A minibinder against the bacterial N-glycosidase YbiA

Target sequence: MSNTISYFKGNYRWLSNFERCQIYYNGVMYQCVESAYQAQKTVNEKVRWIFSNLDGREAKALGQEIHVRNDWEEVKLDVMHDLIWIKFNIPRFKQLLLATGDMEIIEGNYWGDTFWGVYRGTGENHLGKIIMDIREEIVEETKVKEDA

Starting binder: MINEKGIIMARYPSIDEKGEVKVTVIFERNPDAENPNTFDVAALYKKGDKLKLYEITVELKDAKKLDLTNPEDVKKVMKEAIKLVEKKVKEEEQ

Here is the predicted structure of the unmutated complex.
Amino acid sequence: MSNTISYFKGNYRWLSNFERCQIYYNGVMYQCVESAYQAQKTVNEKVRWIFSNLDGREAKALGQEIHVRNDWEEVKLDVMHDLIWIKFNIPRFKQLLLATGDMEIIEGNYWGDTFWGVYRGTGENHLGKIIMDIREEIVEETKVKEDA
Amino acid sequence: MINEKGIIMARYPSIDEKGEVKVTVIFERNPDAENPNTFDVAALYKKGDKLKLYEITVELKDAKKLDLTNPEDVKKVMKEAIKLVEKKVKEEEQ
Repeated sequence: MSNTISYFKGNYRWLSNFERCQIYYNGVMYQCVESAYQAQKTVNEKVRWIFSNLDGREAKALGQEIHVRNDWEEVKLDVMHDLIWIKFNIPRFKQLLLATGDMEIIEGNYWGDTFWGVYRGTGENHLGKIIMDIREEIVEETKVKEDA
Repeated sequence: MINEKGIIMARYPSIDEKGEVKVTVIFERNPDAENPNTFDVAALYKKGDKLKLYEITVELKDAKKLDLTNPEDVKKVMKEAIKLVEKKVKEEEQ
């Protein structure tokens, strides 16, 4: 029996960074996590506002075209963590995440991403790890509120 | 929208190739320019699946400092920005 989510599709599409949800981050409202994430590759506020009008597919494509801030590789994990935190504190997504209990969460993919996810059994699964860490953090916050 | 930062969306339908061109313009006044009607622009050109970001400077020769709370003044900046984007697009396609 599998206790693992292996792909963010079908009944688990809501785990995807491309799932539409309102992400308010640093003064700008984005259409999904992916759009917010790609926008943070630049410090230019005007360009960040451009990303606010894009869905995840458009944002990913544009993110490949822009000049990336020099420290991007150093901050991208923290940026993703901030955005995933915002998403899973939206009530609908919070309830869905908590319902996964202690399931392992893996962002499986077919395009070769071994940093954020897993491709052909190989990858760091940083996105899945962030999601599971935030799930545990939400559970711990709920226990604190109930005990108070 | 933003007081000194305009968010303006303009769409130019393409007549000939069945595509619809959309240009989204975000701009703000350049505080360092000698001409007070100088604006730094981020513009997103969209035609079908093609997305291209242009960062340009728009300078208008109006004698009066444009008031970005006035929609007609915003339209002047937007129209010039779109004109420059379309020019750059044509030059890149040649």

All structures and outcomes here are a model's predictions, unverified by experiment.

Mutant 1. E28Y and D40G replace the binder's Glu28, a strand residue salt-bridged to target Lys46, and Asp40, which grazes that lysine. If we introduce them, we can expect much looser binding, so the starting sequence remains the working design. The model finds no reliable pose. Removing two acids beside a lysine probably costs favorable charge pairing.

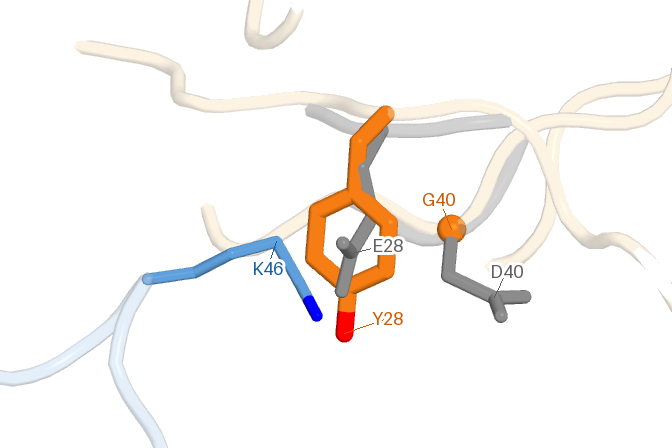
E28Y and D40G near target Lys46, with old side chains gray, new ones orange and target residues blue. Throughout, dashed lines are the polar contacts of just the one model drawn; the discussion ignores those that don't recur across predictions.

Mutant 2. E4K and A10V change binder loop residues with no lasting target contact, while T24M replaces a strand threonine resting on target Ile50. Modeling suggests that the binder roughly retains its affinity, and the mutations are not kept. The longer Met24 reaches target Asn53 as well as Ile50, without an evident net benefit.

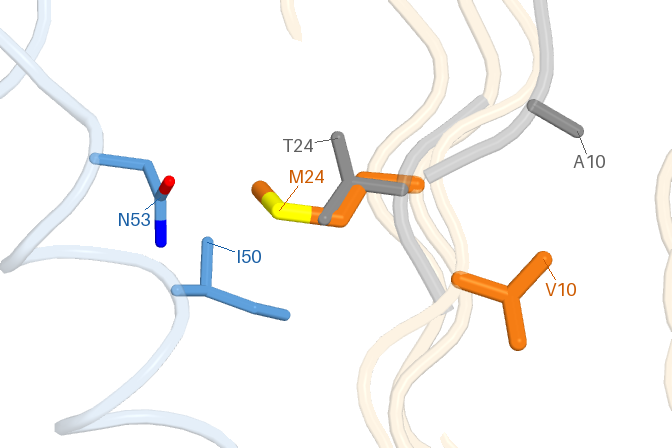
T24M and A10V, with target Ile50 and Asn53.

Mutant 3. K5D, T24N and F27Y alter the binder's salt bridge to target Glu45, its packing on Ile50 and a glancing contact with Lys46. Against the working design, this mutant loses heavily on predicted affinity. No dependable pose emerges. Asp5 may repel the target glutamate, and polar Asn24 may suit the isoleucine poorly.

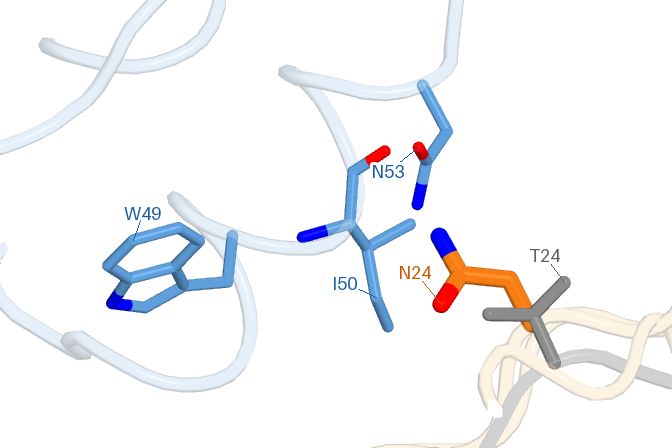
T24N beside target Trp49, Ile50 and Asn53.

Mutant 4. M9F, E28V and L53V change three binder strand residues: Met9 brushes target Asn53, Glu28 pairs with target Lys46, and Leu53 rests on target Val47. With these in place, we should see far looser binding. The model cannot place the binder with confidence. Loss of the Glu28 salt bridge is again a suspect, though it is not tested alone.

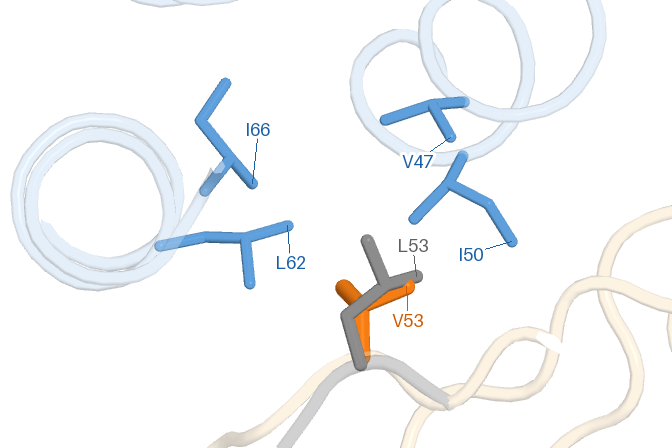
L53V among target Val47, Ile50, Leu62 and Ile66.

Mutant 5. F27Y and A42E replace binder Phe27, which skims target Lys46, and Ala42, which sits against it. Modeling suggests a large loss of affinity. Tyr27 makes no stable contact, while Glu42 packs against target Lys46 and Val47 and hydrogen-bonds to target Asn44, whose bond to binder Glu55 disappears. The glutamate may be too large or too polar for this spot.

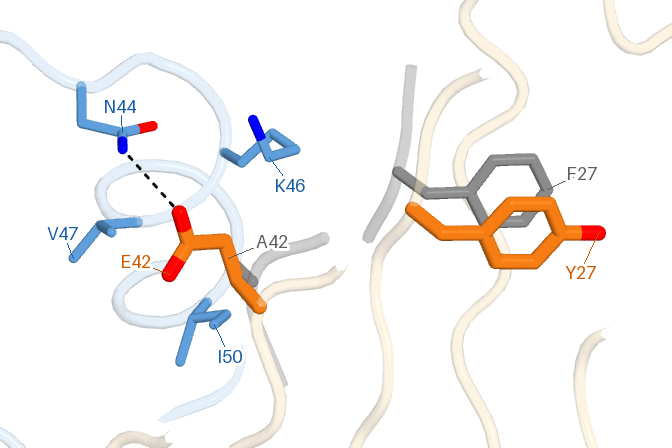
A42E and F27Y, with target Asn44, Lys46, Val47 and Ile50.

Mutant 6. M9L and V41T affect binder strand residues that only brush target Asn53 and Lys46, respectively. Against the working design, the mutant loses on computed affinity. Both new side chains touch the target just as lightly, so the contacts do not explain the drop.

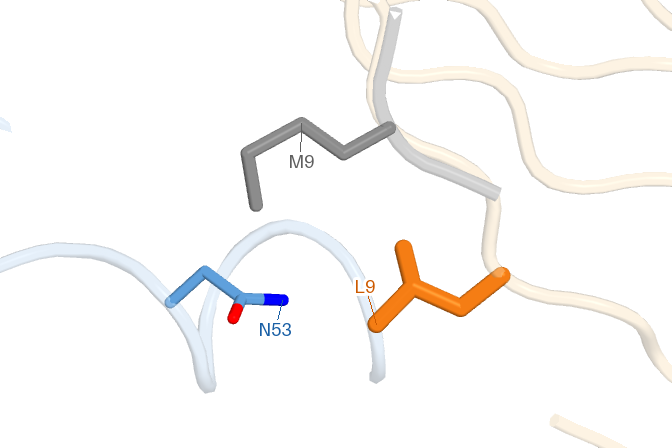
M9L beside target Asn53.

Mutant 7. I2Y and I7V replace isoleucines in the binder's first two strands, neither in regular contact with the target. If we introduce them, the prediction is steady binding, and the working design stands. Neither replacement engages the target, which fits the lack of change.

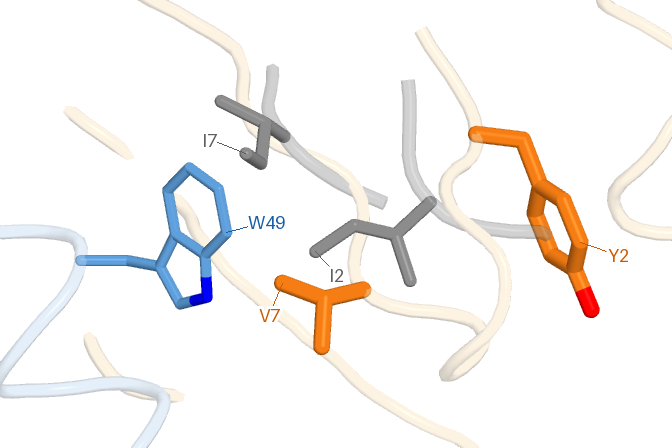
I7V and I2Y, with target Trp49.

Mutant 8. E4K and R11P change binder loop residues without lasting target contacts, and T24M replaces the threonine on target Ile50. Modeling suggests that the binder gains affinity, and this becomes the working design. Met24 covers target Ile50 and Asn53, while binder Ile7 now packs on target Lys46 and Met9 on target Trp49. Mutant 2 also carried E4K and T24M, so the difference lies in adding R11P or omitting A10V. Proline may stiffen the loop and settle the adjoining strand against the target.

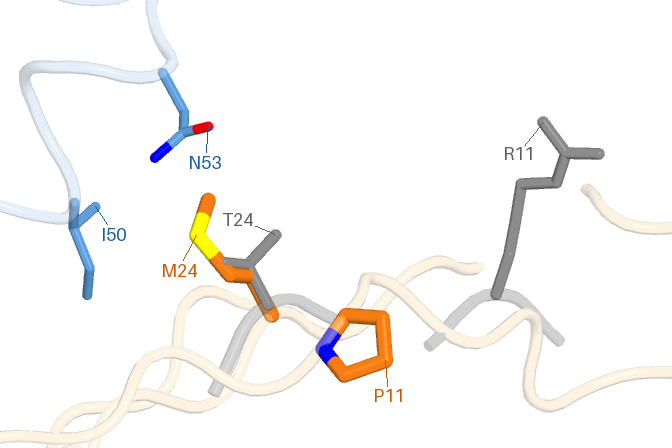
T24M and R11P, with target Ile50 and Asn53.

Mutant 9. I8L, M9R and I26M replace binder Ile8, which grazes target Trp49, Met9, which lies on it, and Ile26, which contacts target Lys46, Trp49 and Ile50. Against the new working design, this mutant loses on predicted affinity. Met26 keeps those partners, but Leu8 disengages and Arg9 trades the tryptophan for a hydrogen bond to target Asn53. Binder Asn3 also leaves Trp49, and Leu51 leaves target Leu62. The polar bond seems a poor exchange for this packing.

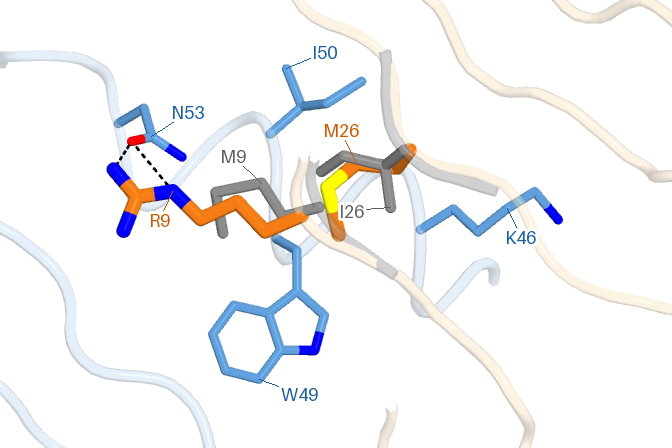
I26M and M9R, with target Lys46, Trp49, Ile50 and Asn53.

Mutant 10. I26L and L51F change binder Ile26, which spans target Lys46, Trp49 and Ile50, and Leu51, which lies against target Glu58 and Leu62. If we make both, we can expect much looser binding. Phe51 adds target Ala61, but the pose shifts, Leu26 loses steady contact, and binder Lys5, Ile7 and Met9 give up packing. New contacts from binder Lys22 and Val23 do not compensate. Either leucine's different branching or the ring's bulk could be displacing the binder.

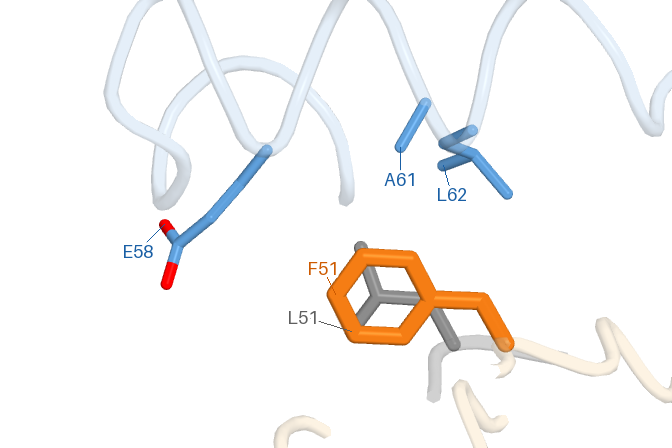
L51F beside target Glu58, Ala61 and Leu62.

Mutant 11. D40N, A42M and L53F alter binder Asp40, which grazes target Lys46, Ala42, which presses on it, and Leu53, which meets target Val47. Modeling suggests a steep fall in affinity. No convincing pose is found, possibly because two enlarged side chains crowd the target helix.

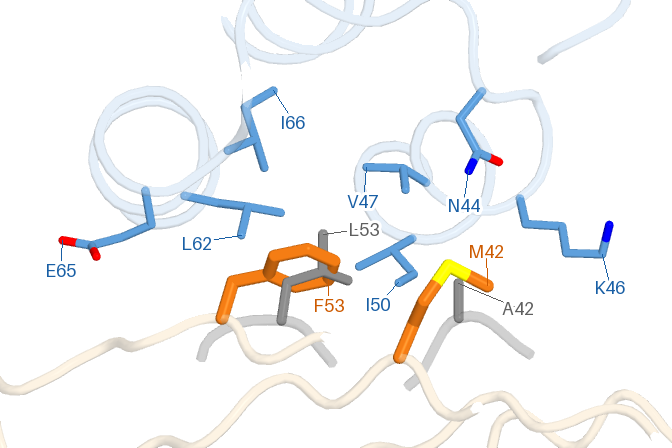
L53F and A42M, with target residues including Lys46, Val47, Ile50 and Leu62.

Mutant 12. I7V, M9F and E28L replace binder Ile7 and Met9, both now on target Trp49, and Glu28, which shares target Lys46 with Ile7. Against the working design, the mutant loses by a wide margin on computed affinity. Its pose is unresolved. I7V was tolerated before Ile7 engaged the target, but the lost salt bridge and Phe9 both recall mutant 4, and any of the three could contribute.

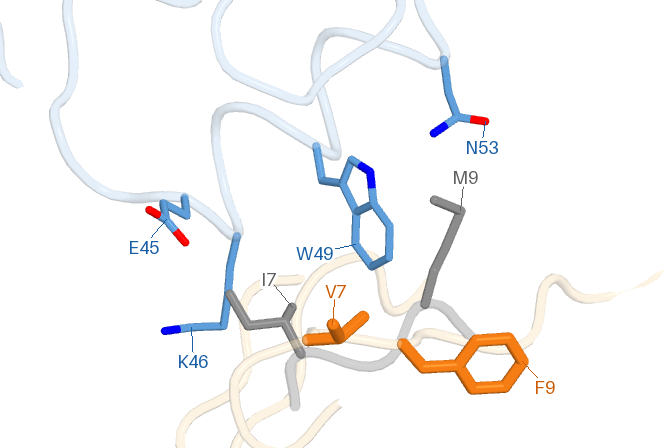
I7V and M9F, with target Glu45, Lys46, Trp49 and Asn53.

Mutant 13. M9K and A42D put charges where binder Met9 contacts target Trp49 and Ala42 contacts target Lys46. If we introduce them, we should see far looser binding. Asp42 forms a salt bridge with that lysine, touches target Val47 and bonds to target Asn44, which again loses binder Glu55. Lys9 bonds to target Asn53, and both it and binder Asn3 leave Trp49. The new polar contacts probably cannot repay the lost packing and the cost of burying charge.

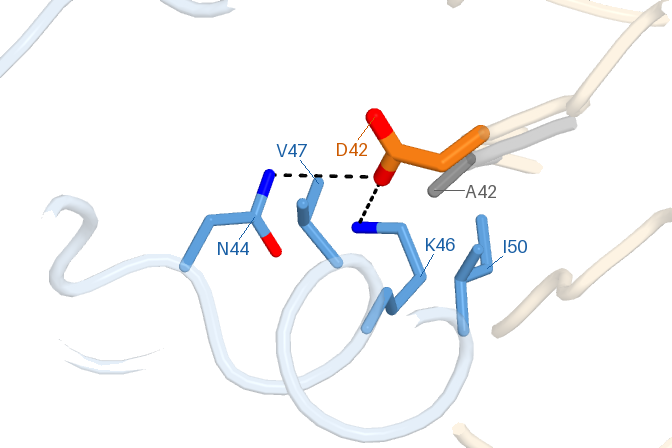
A42D among target Asn44, Lys46, Val47 and Ile50.

Mutant 14. E34K changes a binder loop residue that does not engage the target, and L53V shortens the strand leucine on target Val47. Modeling suggests a gain in affinity, and both mutations enter the working design. Lys34 makes no lasting contact, while Val53 touches target Leu62 as well as Val47. Valine favors strands and may fit more snugly here, although E34K could share the credit. This suggests that mutant 4 suffered from its other mutations.

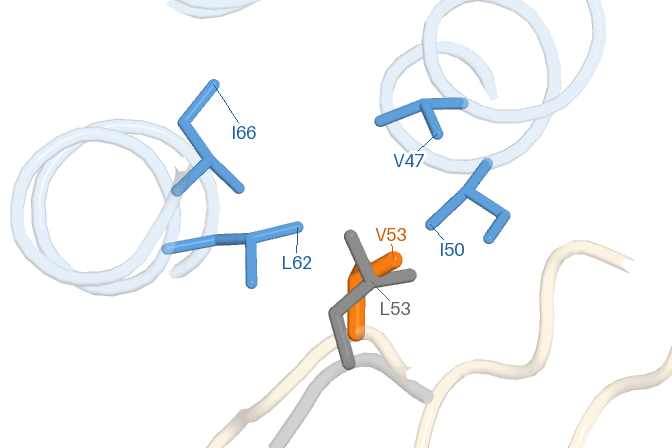
L53V with target Val47, Ile50, Leu62 and Ile66.

Mutant 15. K5E, D40K and L44M reverse the charges of binder Lys5, paired with target Glu45, and Asp40, near target Lys46, and replace the leucine on target Ile50 and Leu62. Against the working design, this mutant loses badly on predicted affinity. The model settles on no pose. Both reversals would bring like charges together, which obscures any effect of Met44.

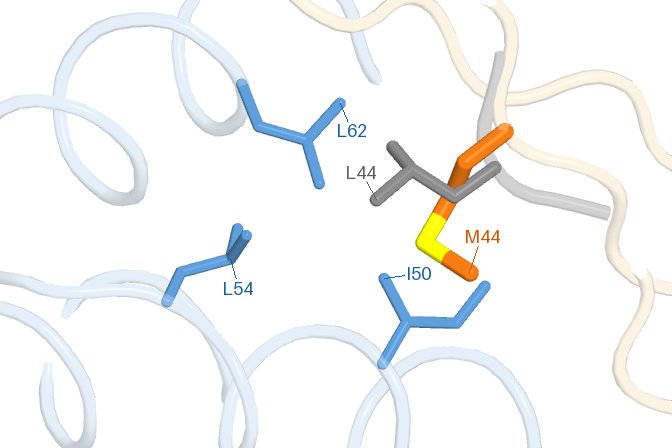
L44M near target Ile50, Leu54 and Leu62.

Mutant 16. K5Y and I15K replace binder Lys5, salt-bridged to target Glu45, and a loop isoleucine with no regular target contact. If we introduce them, the prediction is looser binding. Lys15 stays unengaged, while Tyr5 hydrogen-bonds to Glu45 and packs on target Lys46. Binder Ile7 loses that lysine, and Asn3 loses target Trp49. A neutral hydroxyl is probably an incomplete substitute for a positive charge.

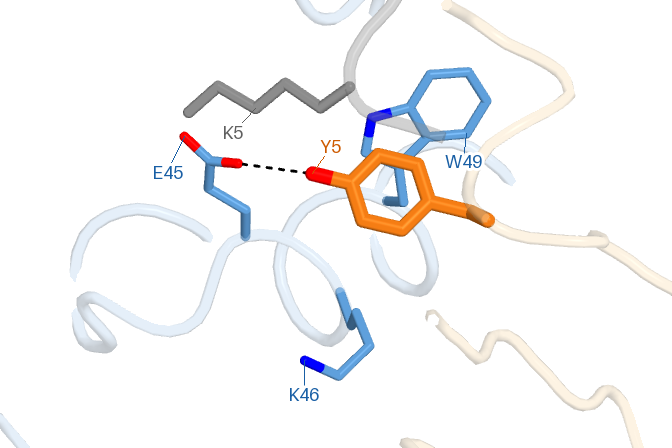
K5Y beside target Glu45, Lys46 and Trp49.

Mutant 17. F27M and P31L change binder Phe27, which skims target Lys46, and a loop proline without steady target contact. Modeling suggests that the binder loses affinity. The replacements engage the target no more than before, yet binder Asn3 parts from target Trp49 and Lys5 from target Glu45. The effect may travel through the binder's own fold.

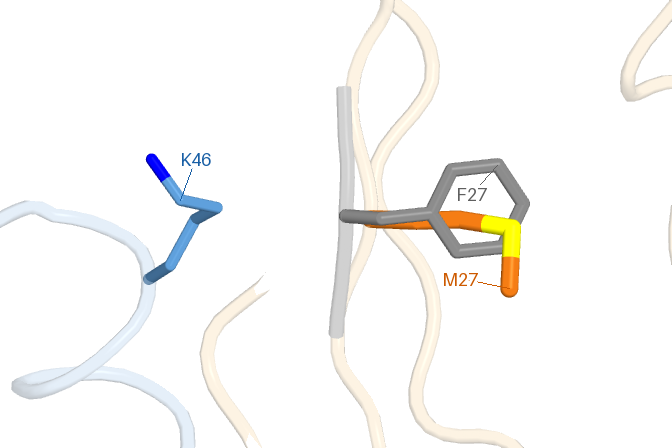
F27M near target Lys46.

Mutant 18. I2K, A33S and M78G alter a strand, a loop and a helix of the binder, at positions with no sustained target contact. Against the working design, the mutant loses on computed affinity. The new residues also stay clear, but binder Asn3, Lys5 and Ile7 lose packing on target Trp49, Glu45 and Lys46, respectively. Lys2 may unsettle the first strand, or Gly78 may weaken the helix.

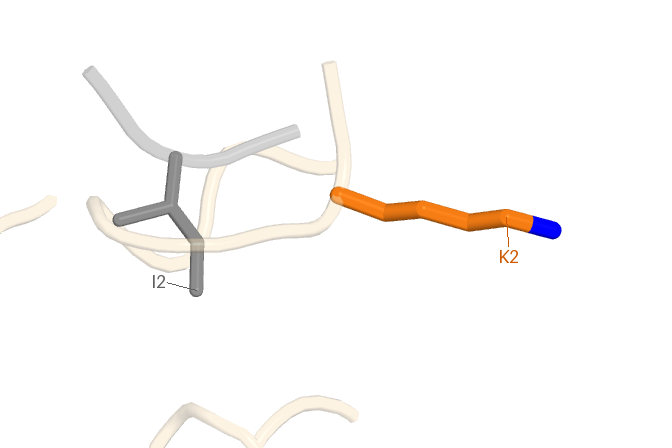
I2K, with no target residue close enough to show.

The best design is mutant 14, which carries E4K, R11P, T24M, E34K and L53V and is predicted to bind far better than the start.

Final binder: MINKKGIIMAPYPSIDEKGEVKVMVIFERNPDAKNPNTFDVAALYKKGDKLKVYEITVELKDAKKLDLTNPEDVKKVMKEAIKLVEKKVKEEEQ

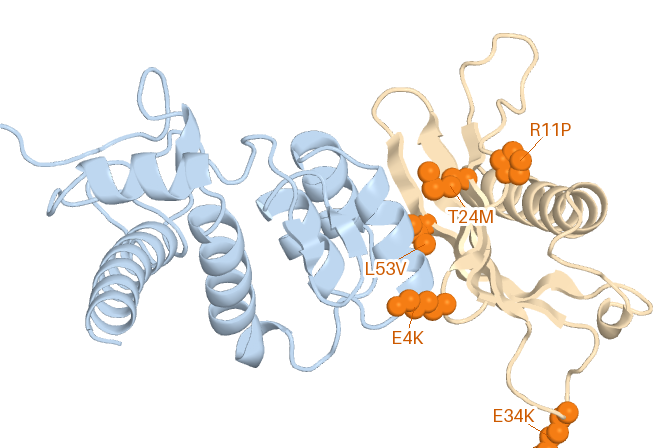
The final complex, with the target pale blue, the binder pale orange and the mutated side chains as orange spheres.

The predictions favor a binder sheet that lays nonpolar side chains over the target's Val47, Trp49, Ile50 and Leu62. On the binder, Met1, Asn3, Ile7 and Met9 cover the tryptophan, Ile26 spans it and Ile50, and Met24, Leu44, Leu51 and Val53 cover the rest. Around this patch, the model favors complementary charges: binder Lys5 with target Glu45, binder Glu28 with target Lys46, and binder Lys46 with target Glu58. Binder Glu55 adds a hydrogen bond to target Asn44.

The predictions also favor keeping binder position 42 small, 53 compact and aliphatic, and 9 methionine, with proline at 11 and the acid at 40 retained. They argue against removing the charges at 5 and 28, adding charge at 9 or 42, placing aromatic rings at 51 or 53, and disturbing the supporting fold. Every mutant combines several mutations, so these preferences for single positions remain inferences.